Client: My target is a DUF4116 domain-containing protein from Streptobacillus moniliformis, possibly just one domain of it: MDWNNKELVLLEVKKNGWSLKYASDRLKDDKEIVLEAVKRYGGSLNYASNRLKDDEEIVLEAVKKYCWSLEYASDRLKDDEEIILEAVKKNGGSLKYASDRLKNDNNFLLELLELYNIKLYDLIAENI

The starting design is a 69-residue helical minibinder: MSNYDPEDFVRFVGGRLVEADGSPELEAKFRRVMESGDLAELIRIYLALYGEVDLETVKAAVKEFLARQ

Folding the sequences together gives this model.
């Protein structure tokens, strides 16, 4: 497998998103390749270039697919309320990867709590 | 459904979830945080527990909280 050949690597990541791990550094910095990889497996963000770990579209897609991929996002995007909200929608434990600012922002944390309470009230109403 | 005090909610429901988790270390931490009044830490503990404690336990705790309102 020629891991510097874009066409071959694109076909491979469409089959197995985690295979981004073996791509050349050039292709780990290729937005088309990385976007396709994270669509298949959000954890592939780990293997993307630092530039693409700071790309809002790439990181948002990765986090929507696998909220734990937030660990690999840039520090700037760990401080982005929209991205953290998407991760926490999947699992509240992912908040541990948010910036210290957001983890200590009472207004932001109250917004997250309200999201959970709305979902919980719906579940209670349906299952009584 | 925003007619409740969110700190009261987290203290009450979070306390029930911590008890159900069975971890003495987490329960001790939650109690210390309740005494300090660190709302951000209480919310962070609650959100982390929500997905780990079984859903019926969460529902029961919330129903009990609402009944006391």
């Amino acid at each position: 497998m020629d891991w510097n050949n874009k066409e071959l690597v694109l076909l491979e990541v469409k089959k197995n998103g985690w295979s981004l791990k073996y791509a050349s550094d050039r292709l780990k910095d290729d937005k088309e390749i990385v976007l396709e990889a994270v669509k298949r497996y959000g954890g592939s963000l780990n293997y993307a270039s630092n530039r693409l770990k700071d790309d809002e579209e790439i990181v948002l897609e990765a986090v929507k697919k696998y909220c734990w991929s937030l660990e690999y996002a840039s520090d700037r995007l760990k401080d982005d309320e929209e991205i953290i909200l998407e991760a926490v929608k999947k699992n509240g434990g992912s908040l541990k990867y948010a910036s210290d600012r957001l983890k200590n922002d009472n207004n932001f944390l109250l917004e997250l709590l309200e999201l959970y309470n709305i979902k919980l009230y719906d579940l209670i109403a349906e299952n009584i | 459904m925003s007619n409740y005090d969110p700190e009261d909610f987290v203290r009450f429901v979070g306390g029930r979830l911590v008890e159900a988790d069975g971890s003495p270390e987490l329960e001790a931490k939650f109690r210390r945080v309740m005494e300090s009044g660190d709302l951000a830490e209480l919310i962070r503990i609650y959100l982390a527990l929500y997905g780990e404690v079984d859903l019926e336990t969460v529902k029961a705790a919330v129903k009990e909280f609402l009944a006391r309102q």

How does it sit?

Consultant: It has no reliable placement on the target. All structures and binding effects here come from computational prediction, not measurement. Substitutions are always in the binder, and residues numbered above 69 are the target's.

Client: The first step is V10I/L39A/L66V, in helices 1, 3 and 4.

Consultant: None of these residues has a dependable contact yet, and the step is predicted to be harmful. The variant is also unplaced, so contacts offer no explanation. The start remains the working design.

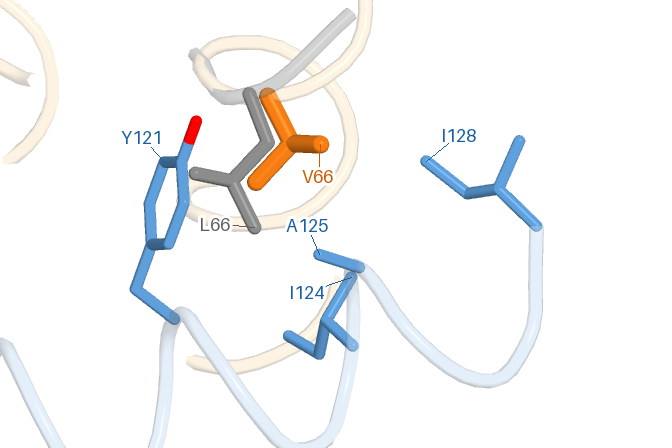
L66V near target Y121 and I124, with the old binder laid onto the new pose, the old side chain gray, the new one orange and the target blue. The close-ups each come from a single predicted structure, whose polar contacts are dashed; a bond that most other predictions lack is treated as absent in the text.

Client: What about G51D/L66D, in helices 3 and 4?

Consultant: Neither has a known partner beforehand. The pair is predicted to be very helpful and becomes the working design. The binder now docks, with D51 against target N91 and hydrogen-bonded to Y116 and the G92 backbone, while D66 touches and hydrogen-bonds to Y121. These polar anchors may fix its orientation, though their shares cannot be separated.

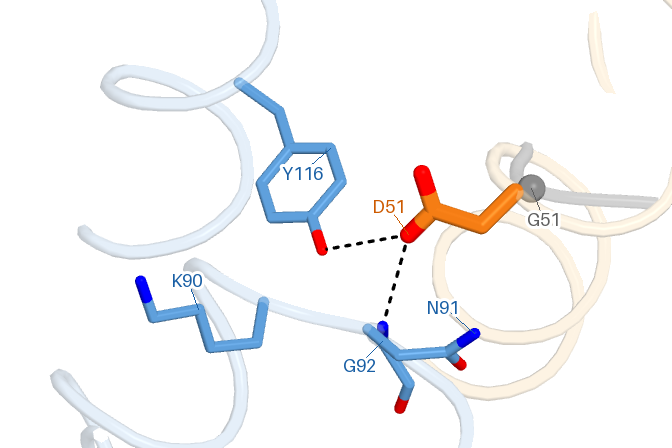
G51D with target K90, N91, G92 and Y116.

Client: And D21Q, in helix 1?

Consultant: D21 has no lasting contact with the target. Replacing it is predicted to be harmless, but no gain. Q21 also stays out of the interface, which probably explains the indifference. D21 is kept.

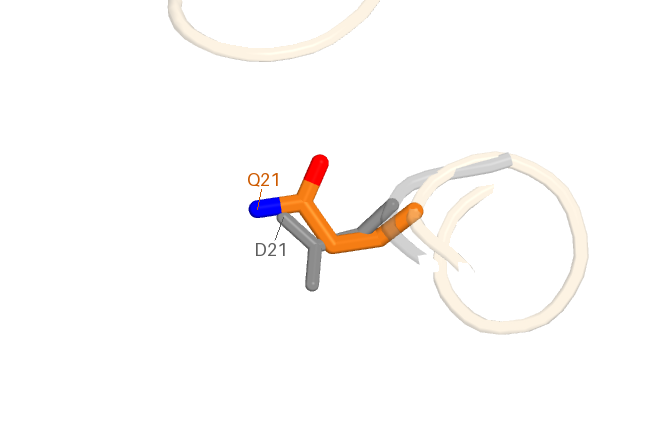
D21Q, with no target residue close enough to draw.

Client: How does A40M/I43Y/R44N fare, all in helix 3?

Consultant: A40 grazes target K103, N104, N106 and L109, and I43 rests on L109 and L110. R44 lies against L95, K103 and L109 and hydrogen-bonds to the K103 backbone. The step is predicted to be very harmful and is dropped. Reliable docking disappears, perhaps because two larger side chains crowd the surface while asparagine lacks arginine's reach.

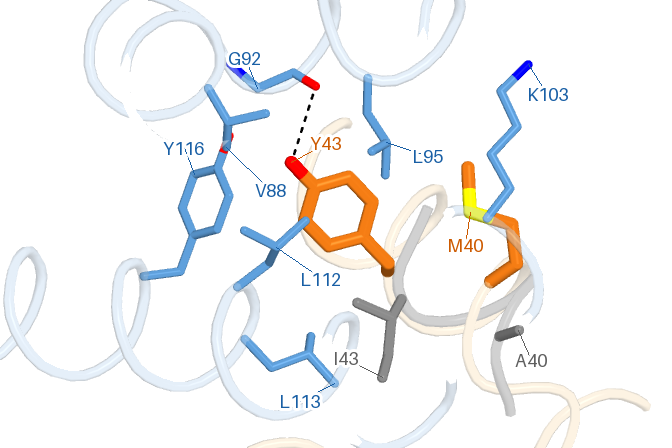
I43Y and A40M with target L95, K103, L112 and L113.

Client: What of F9M/L39I/L47I?

Consultant: F9, in helix 1, covers target L113 and N117. In helix 3, L39 brushes L110 and L47 meets L112 and Y116. A very harmful effect is predicted, so none is kept. The binder loses its placement although all three stay hydrophobic, suggesting that shape matters as well as greasiness.

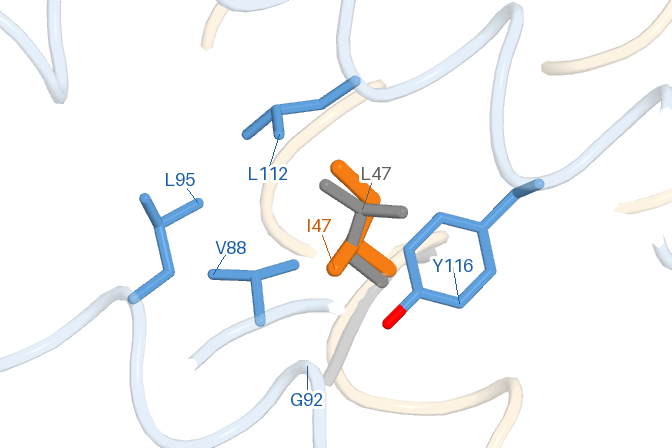
L47I with target V88, G92, L112 and Y116.

Client: And V33A, in helix 2?

Consultant: V33 makes no steady contact with the target. The substitution is predicted to be helpful and joins the working design. A33 makes none either, so contacts don't explain the gain. Alanine favors helices and might steady the binder's fold.

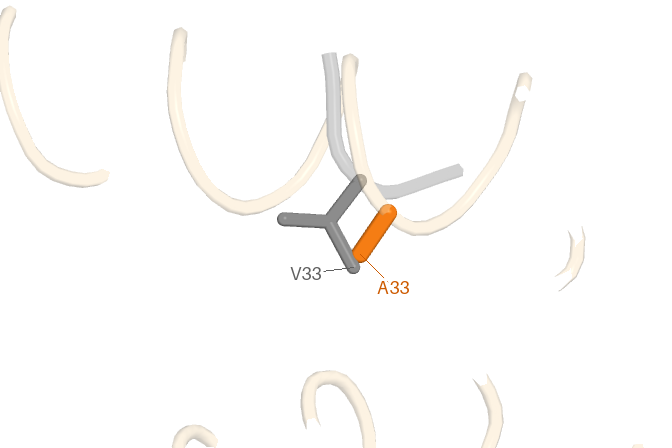
V33A, with no target residue within drawing range.

Client: Suppose we take F9L/Y50L.

Consultant: F9 lies on target L113 and N117, and Y50, in helix 3, on Y116 and L120. This pair is predicted to be very harmful and is discarded. L9 keeps only N117, and L50 only Y116. Binder P6 and I43 pick up L113, but L55 and K59 lose L123. Leucines probably cannot span what the rings cover.

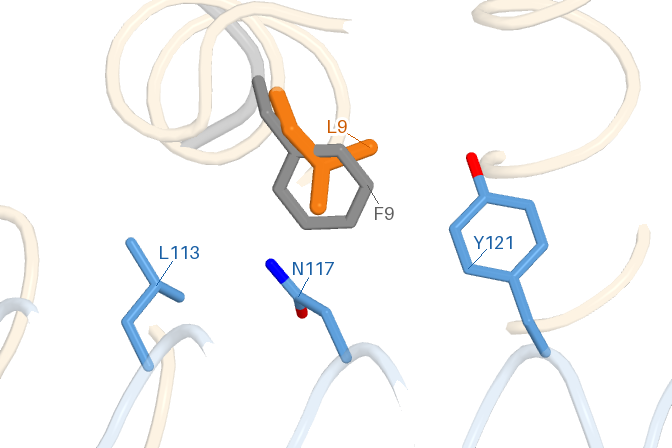
F9L with target L113, N117 and Y121.

Client: What happens with S2P/Y46F?

Consultant: S2, in the opening loop, has no regular partner. Y46, in helix 3, touches target L113 and hydrogen-bonds to N117. The prediction is very harmful, and both are left out. P2 reaches Y121 and F46 meets L113 and Y116, but the N117 bond is gone, as is binder D51's bond to Y116. New packing elsewhere apparently does not compensate.

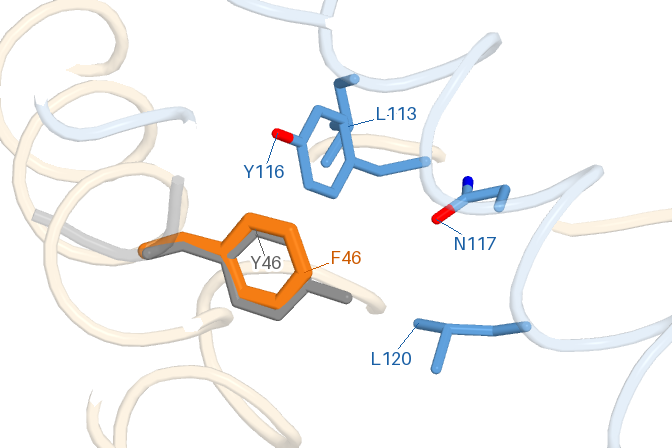
Y46F with target L113, Y116, N117 and L120.

Client: How about A40L/I43V?

Consultant: A40 skims the target around N106, and I43 sits on L109 and L110. Together the substitutions are predicted to be very harmful, so neither stays. No dependable docking survives. Leucine may be too large at 40, or valine too short at 43.

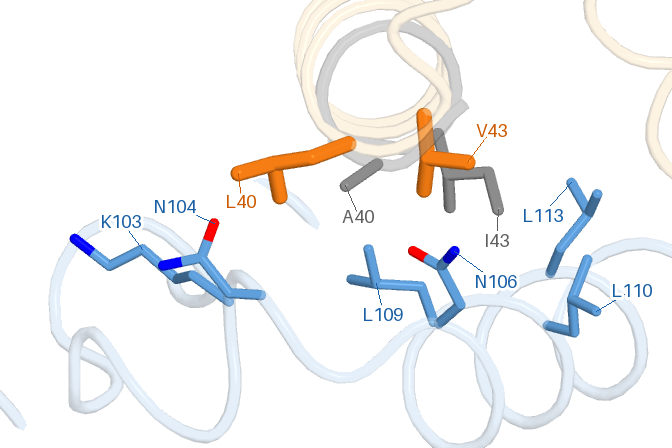
A40L and I43V with target N106, L109, L110 and L113.

Client: And Y46F alone?

Consultant: Y46 still touches target L113 and bonds to N117. The substitution is predicted to be harmful, though less so than with S2P, and is not adopted. F46 lies against L113 and Y116. Despite new contacts elsewhere, the hydroxyl's bond is lost and binder F9 leaves N117 too, which may be the cost in this setting.

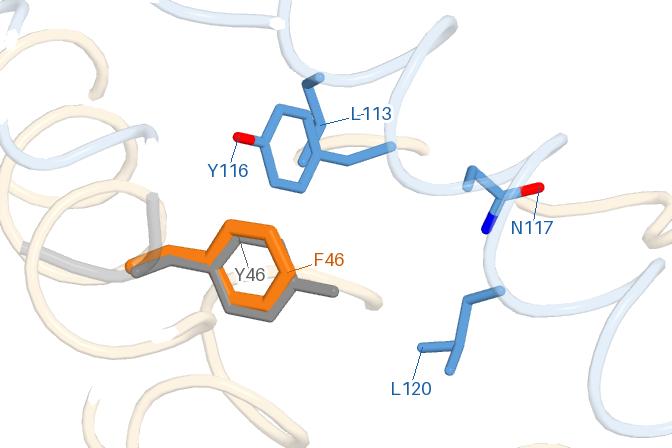
Y46F alone, with target L113, Y116 and N117.

Client: What does M1F/F9K/L47Y do?

Consultant: M1, at the chain's tip, touches target I118. F9 covers L113 and N117, and L47 meets L112 and Y116. The step is predicted to be very harmful and is set aside. The placement becomes uncertain. A charge beside L113 or a bulky ring at 47 could each be responsible.

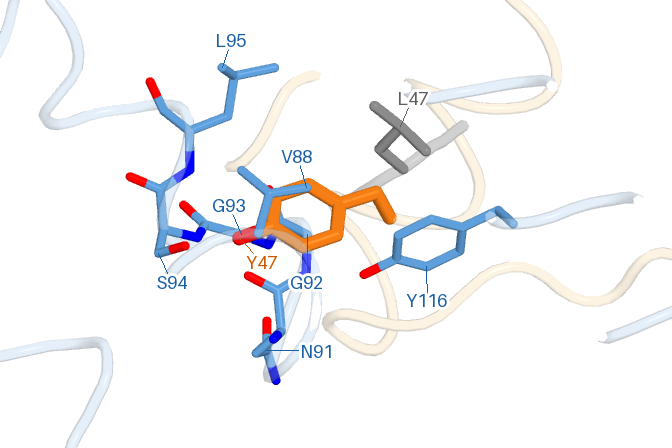
L47Y near target V88, G92 and Y116, with the variant laid onto the earlier design's pose.

Client: And L47Q?

Consultant: L47 nestles against target L112 and Y116. This substitution alone is predicted to be very harmful, so leucine stays. The binder no longer docks convincingly, probably because a polar amide suits this hydrophobic spot poorly. With isoleucine and tyrosine also appearing in losing combinations, leucine's shape may count too.

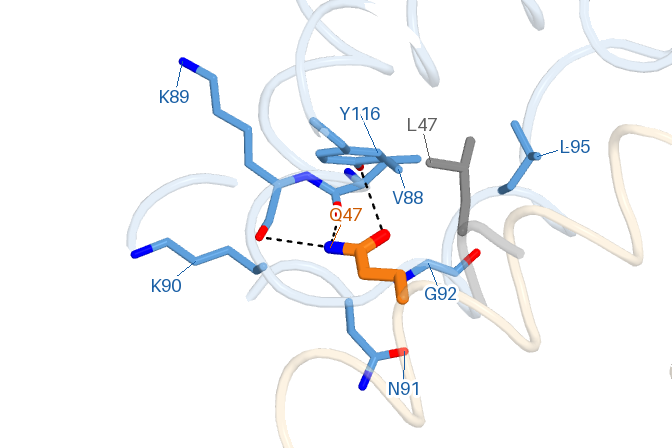
L47Q with target V88, G92, L95 and Y116.

Client: What about Y50Q/E52H/V62L?

Consultant: Y50 rests on target Y116 and L120, and E52 just reaches N91. V62, in helix 4, contacts L120, Y121 and I124. The combination is predicted to be very harmful and is not kept. L62 retains those partners, while H52 has none. Q50 leaves L120 and hydrogen-bonds to Y116 and the G92 backbone, which binder D51 gives up for a bond to N91. The likely cost is lost ring packing, with hydrogen bonds largely reshuffled.

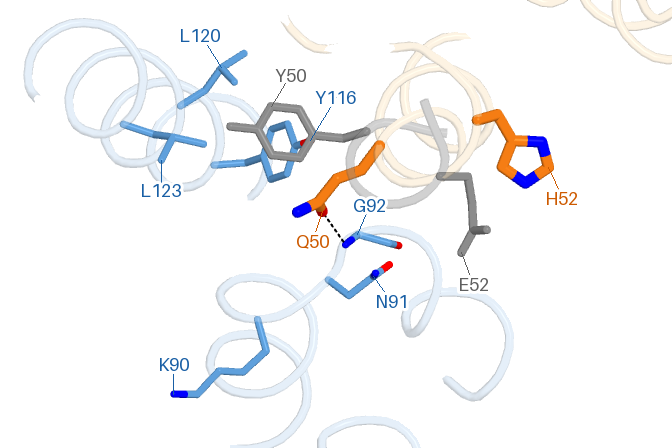
Y50Q and E52H with target N91, G92, Y116 and L120.

Client: How does F9W/Y46F/V58I come out?

Consultant: F9 covers target L113 and N117, Y46 touches L113 and bonds to N117, and V58, in helix 4, meets L120. This step is predicted to be helpful and becomes the working design. W9 spans L113, N117 and L120, F46 lies on L113 and Y116, and I58 keeps L120. Broader hydrophobic packing seems to outweigh the lost hydrogen bonds, including D51's to G92 and Y116. Since Y46F alone is unfavorable, its effect may depend on its neighbors.

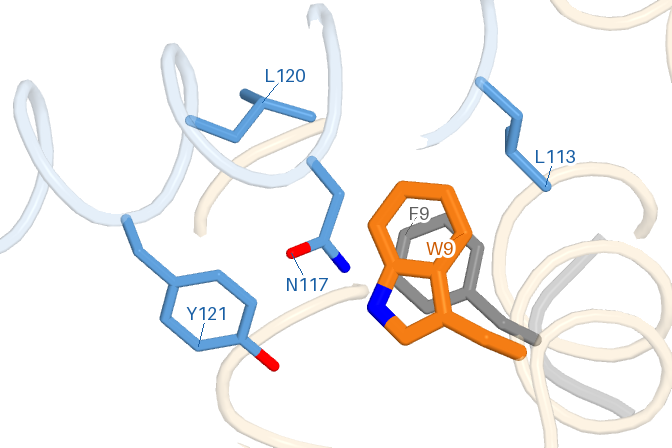
F9W with target L113, N117, L120 and Y121.

Client: Then W9Y?

Consultant: W9 stretches across target L113, N117 and L120. Tyrosine there is predicted to be very harmful, so tryptophan remains. Y9 holds only L113, and binder V10, L39 and F46 lose L113, L110 and Y116 respectively. The broad indole probably helps seat the surrounding interface.

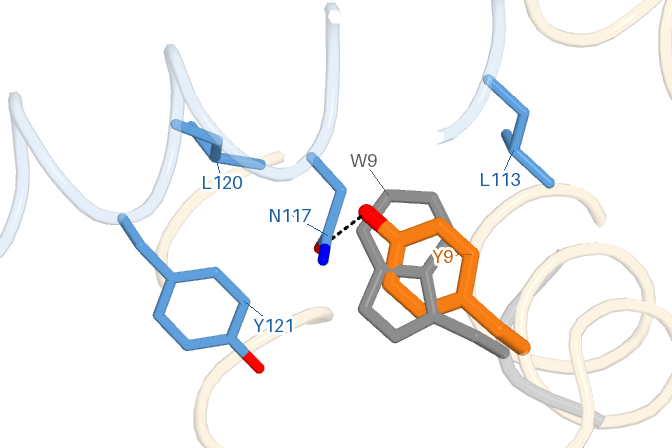
W9Y with target L113, N117, L120 and Y121.

Client: What of I43E/F46Y/K63E?

Consultant: I43 lies on target L109, L110 and L113, F46 on L113 and Y116, and K63, in helix 4, on I124. The predicted effect is very harmful, and the working design stands. The binder has no settled position. A carboxylate among leucines at 43 is a likely cause, though it is not isolated.

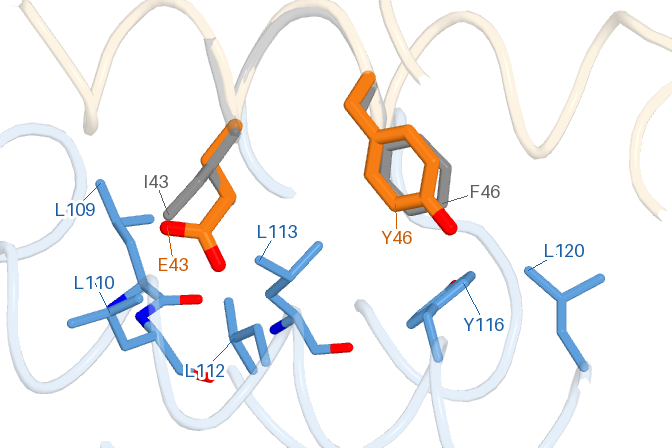
I43E and F46Y near target L109, L110, L113 and Y116, with the variant laid onto the earlier design's pose.

Client: And V10T/A40L/K59E?

Consultant: V10 touches target L113, A40 grazes the patch around N106, and K59, in helix 4, leans on I124. These are predicted to be very harmful together and are left out. Docking is again unreliable. Every variant enlarging A40 fares badly, hinting at limited room, but each carries other substitutions.

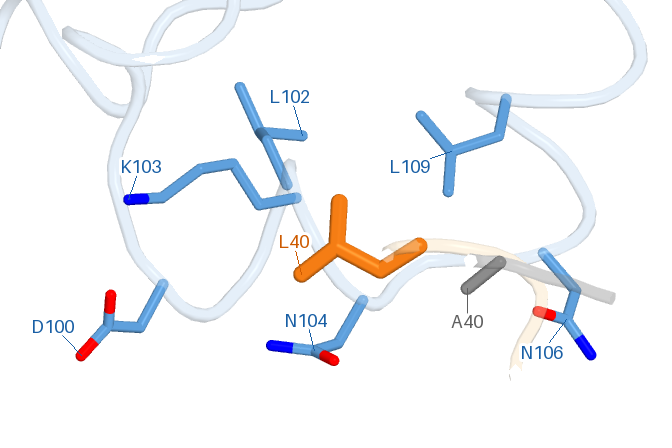
A40L near target K103, N104, N106 and L109, with the variant laid onto the earlier design's pose.

Client: Which design is best overall?

Consultant: The one carrying F9W/V33A/Y46F/G51D/V58I/L66D, which has a confidently modelled interface and is predicted to bind far better than the start: MSNYDPEDWVRFVGGRLVEADGSPELEAKFRRAMESGDLAELIRIFLALYDEVDLETIKAAVKEFDARQ

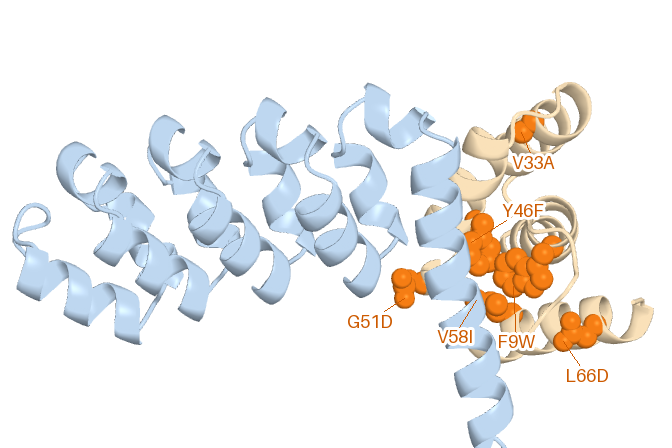
The whole final complex, with the target pale blue, the binder pale orange and side chains that differ from the start as orange spheres.

Client: So what does this target want from a binder?

Consultant: The predictions favor hydrophobic coverage of its helical surface from L109 to I124. The clearest preferences are binder W9 across L113, N117 and L120, and binder L47 against V88, G92, L112 and Y116. Around them, the favored design places aliphatic side chains at 10, 39 and 43 on the target's leucines, and rings at 46 and 50 on Y116. In helix 4, L55, I58, K59, V62 and K63 cover L120, Y121, L123 and I124.

Polar groups are favored at the edges: R44 bonds to K103 and N104, D51 sits by N91, and D66 bonds to Y121. Away from the interface, alanine is preferred to valine at 33.

The predictions argue against shrinking W9 or making 47 polar. Less certainly, since these come only in combinations, they also discourage enlarging A40, replacing I43 and removing the ring at 50.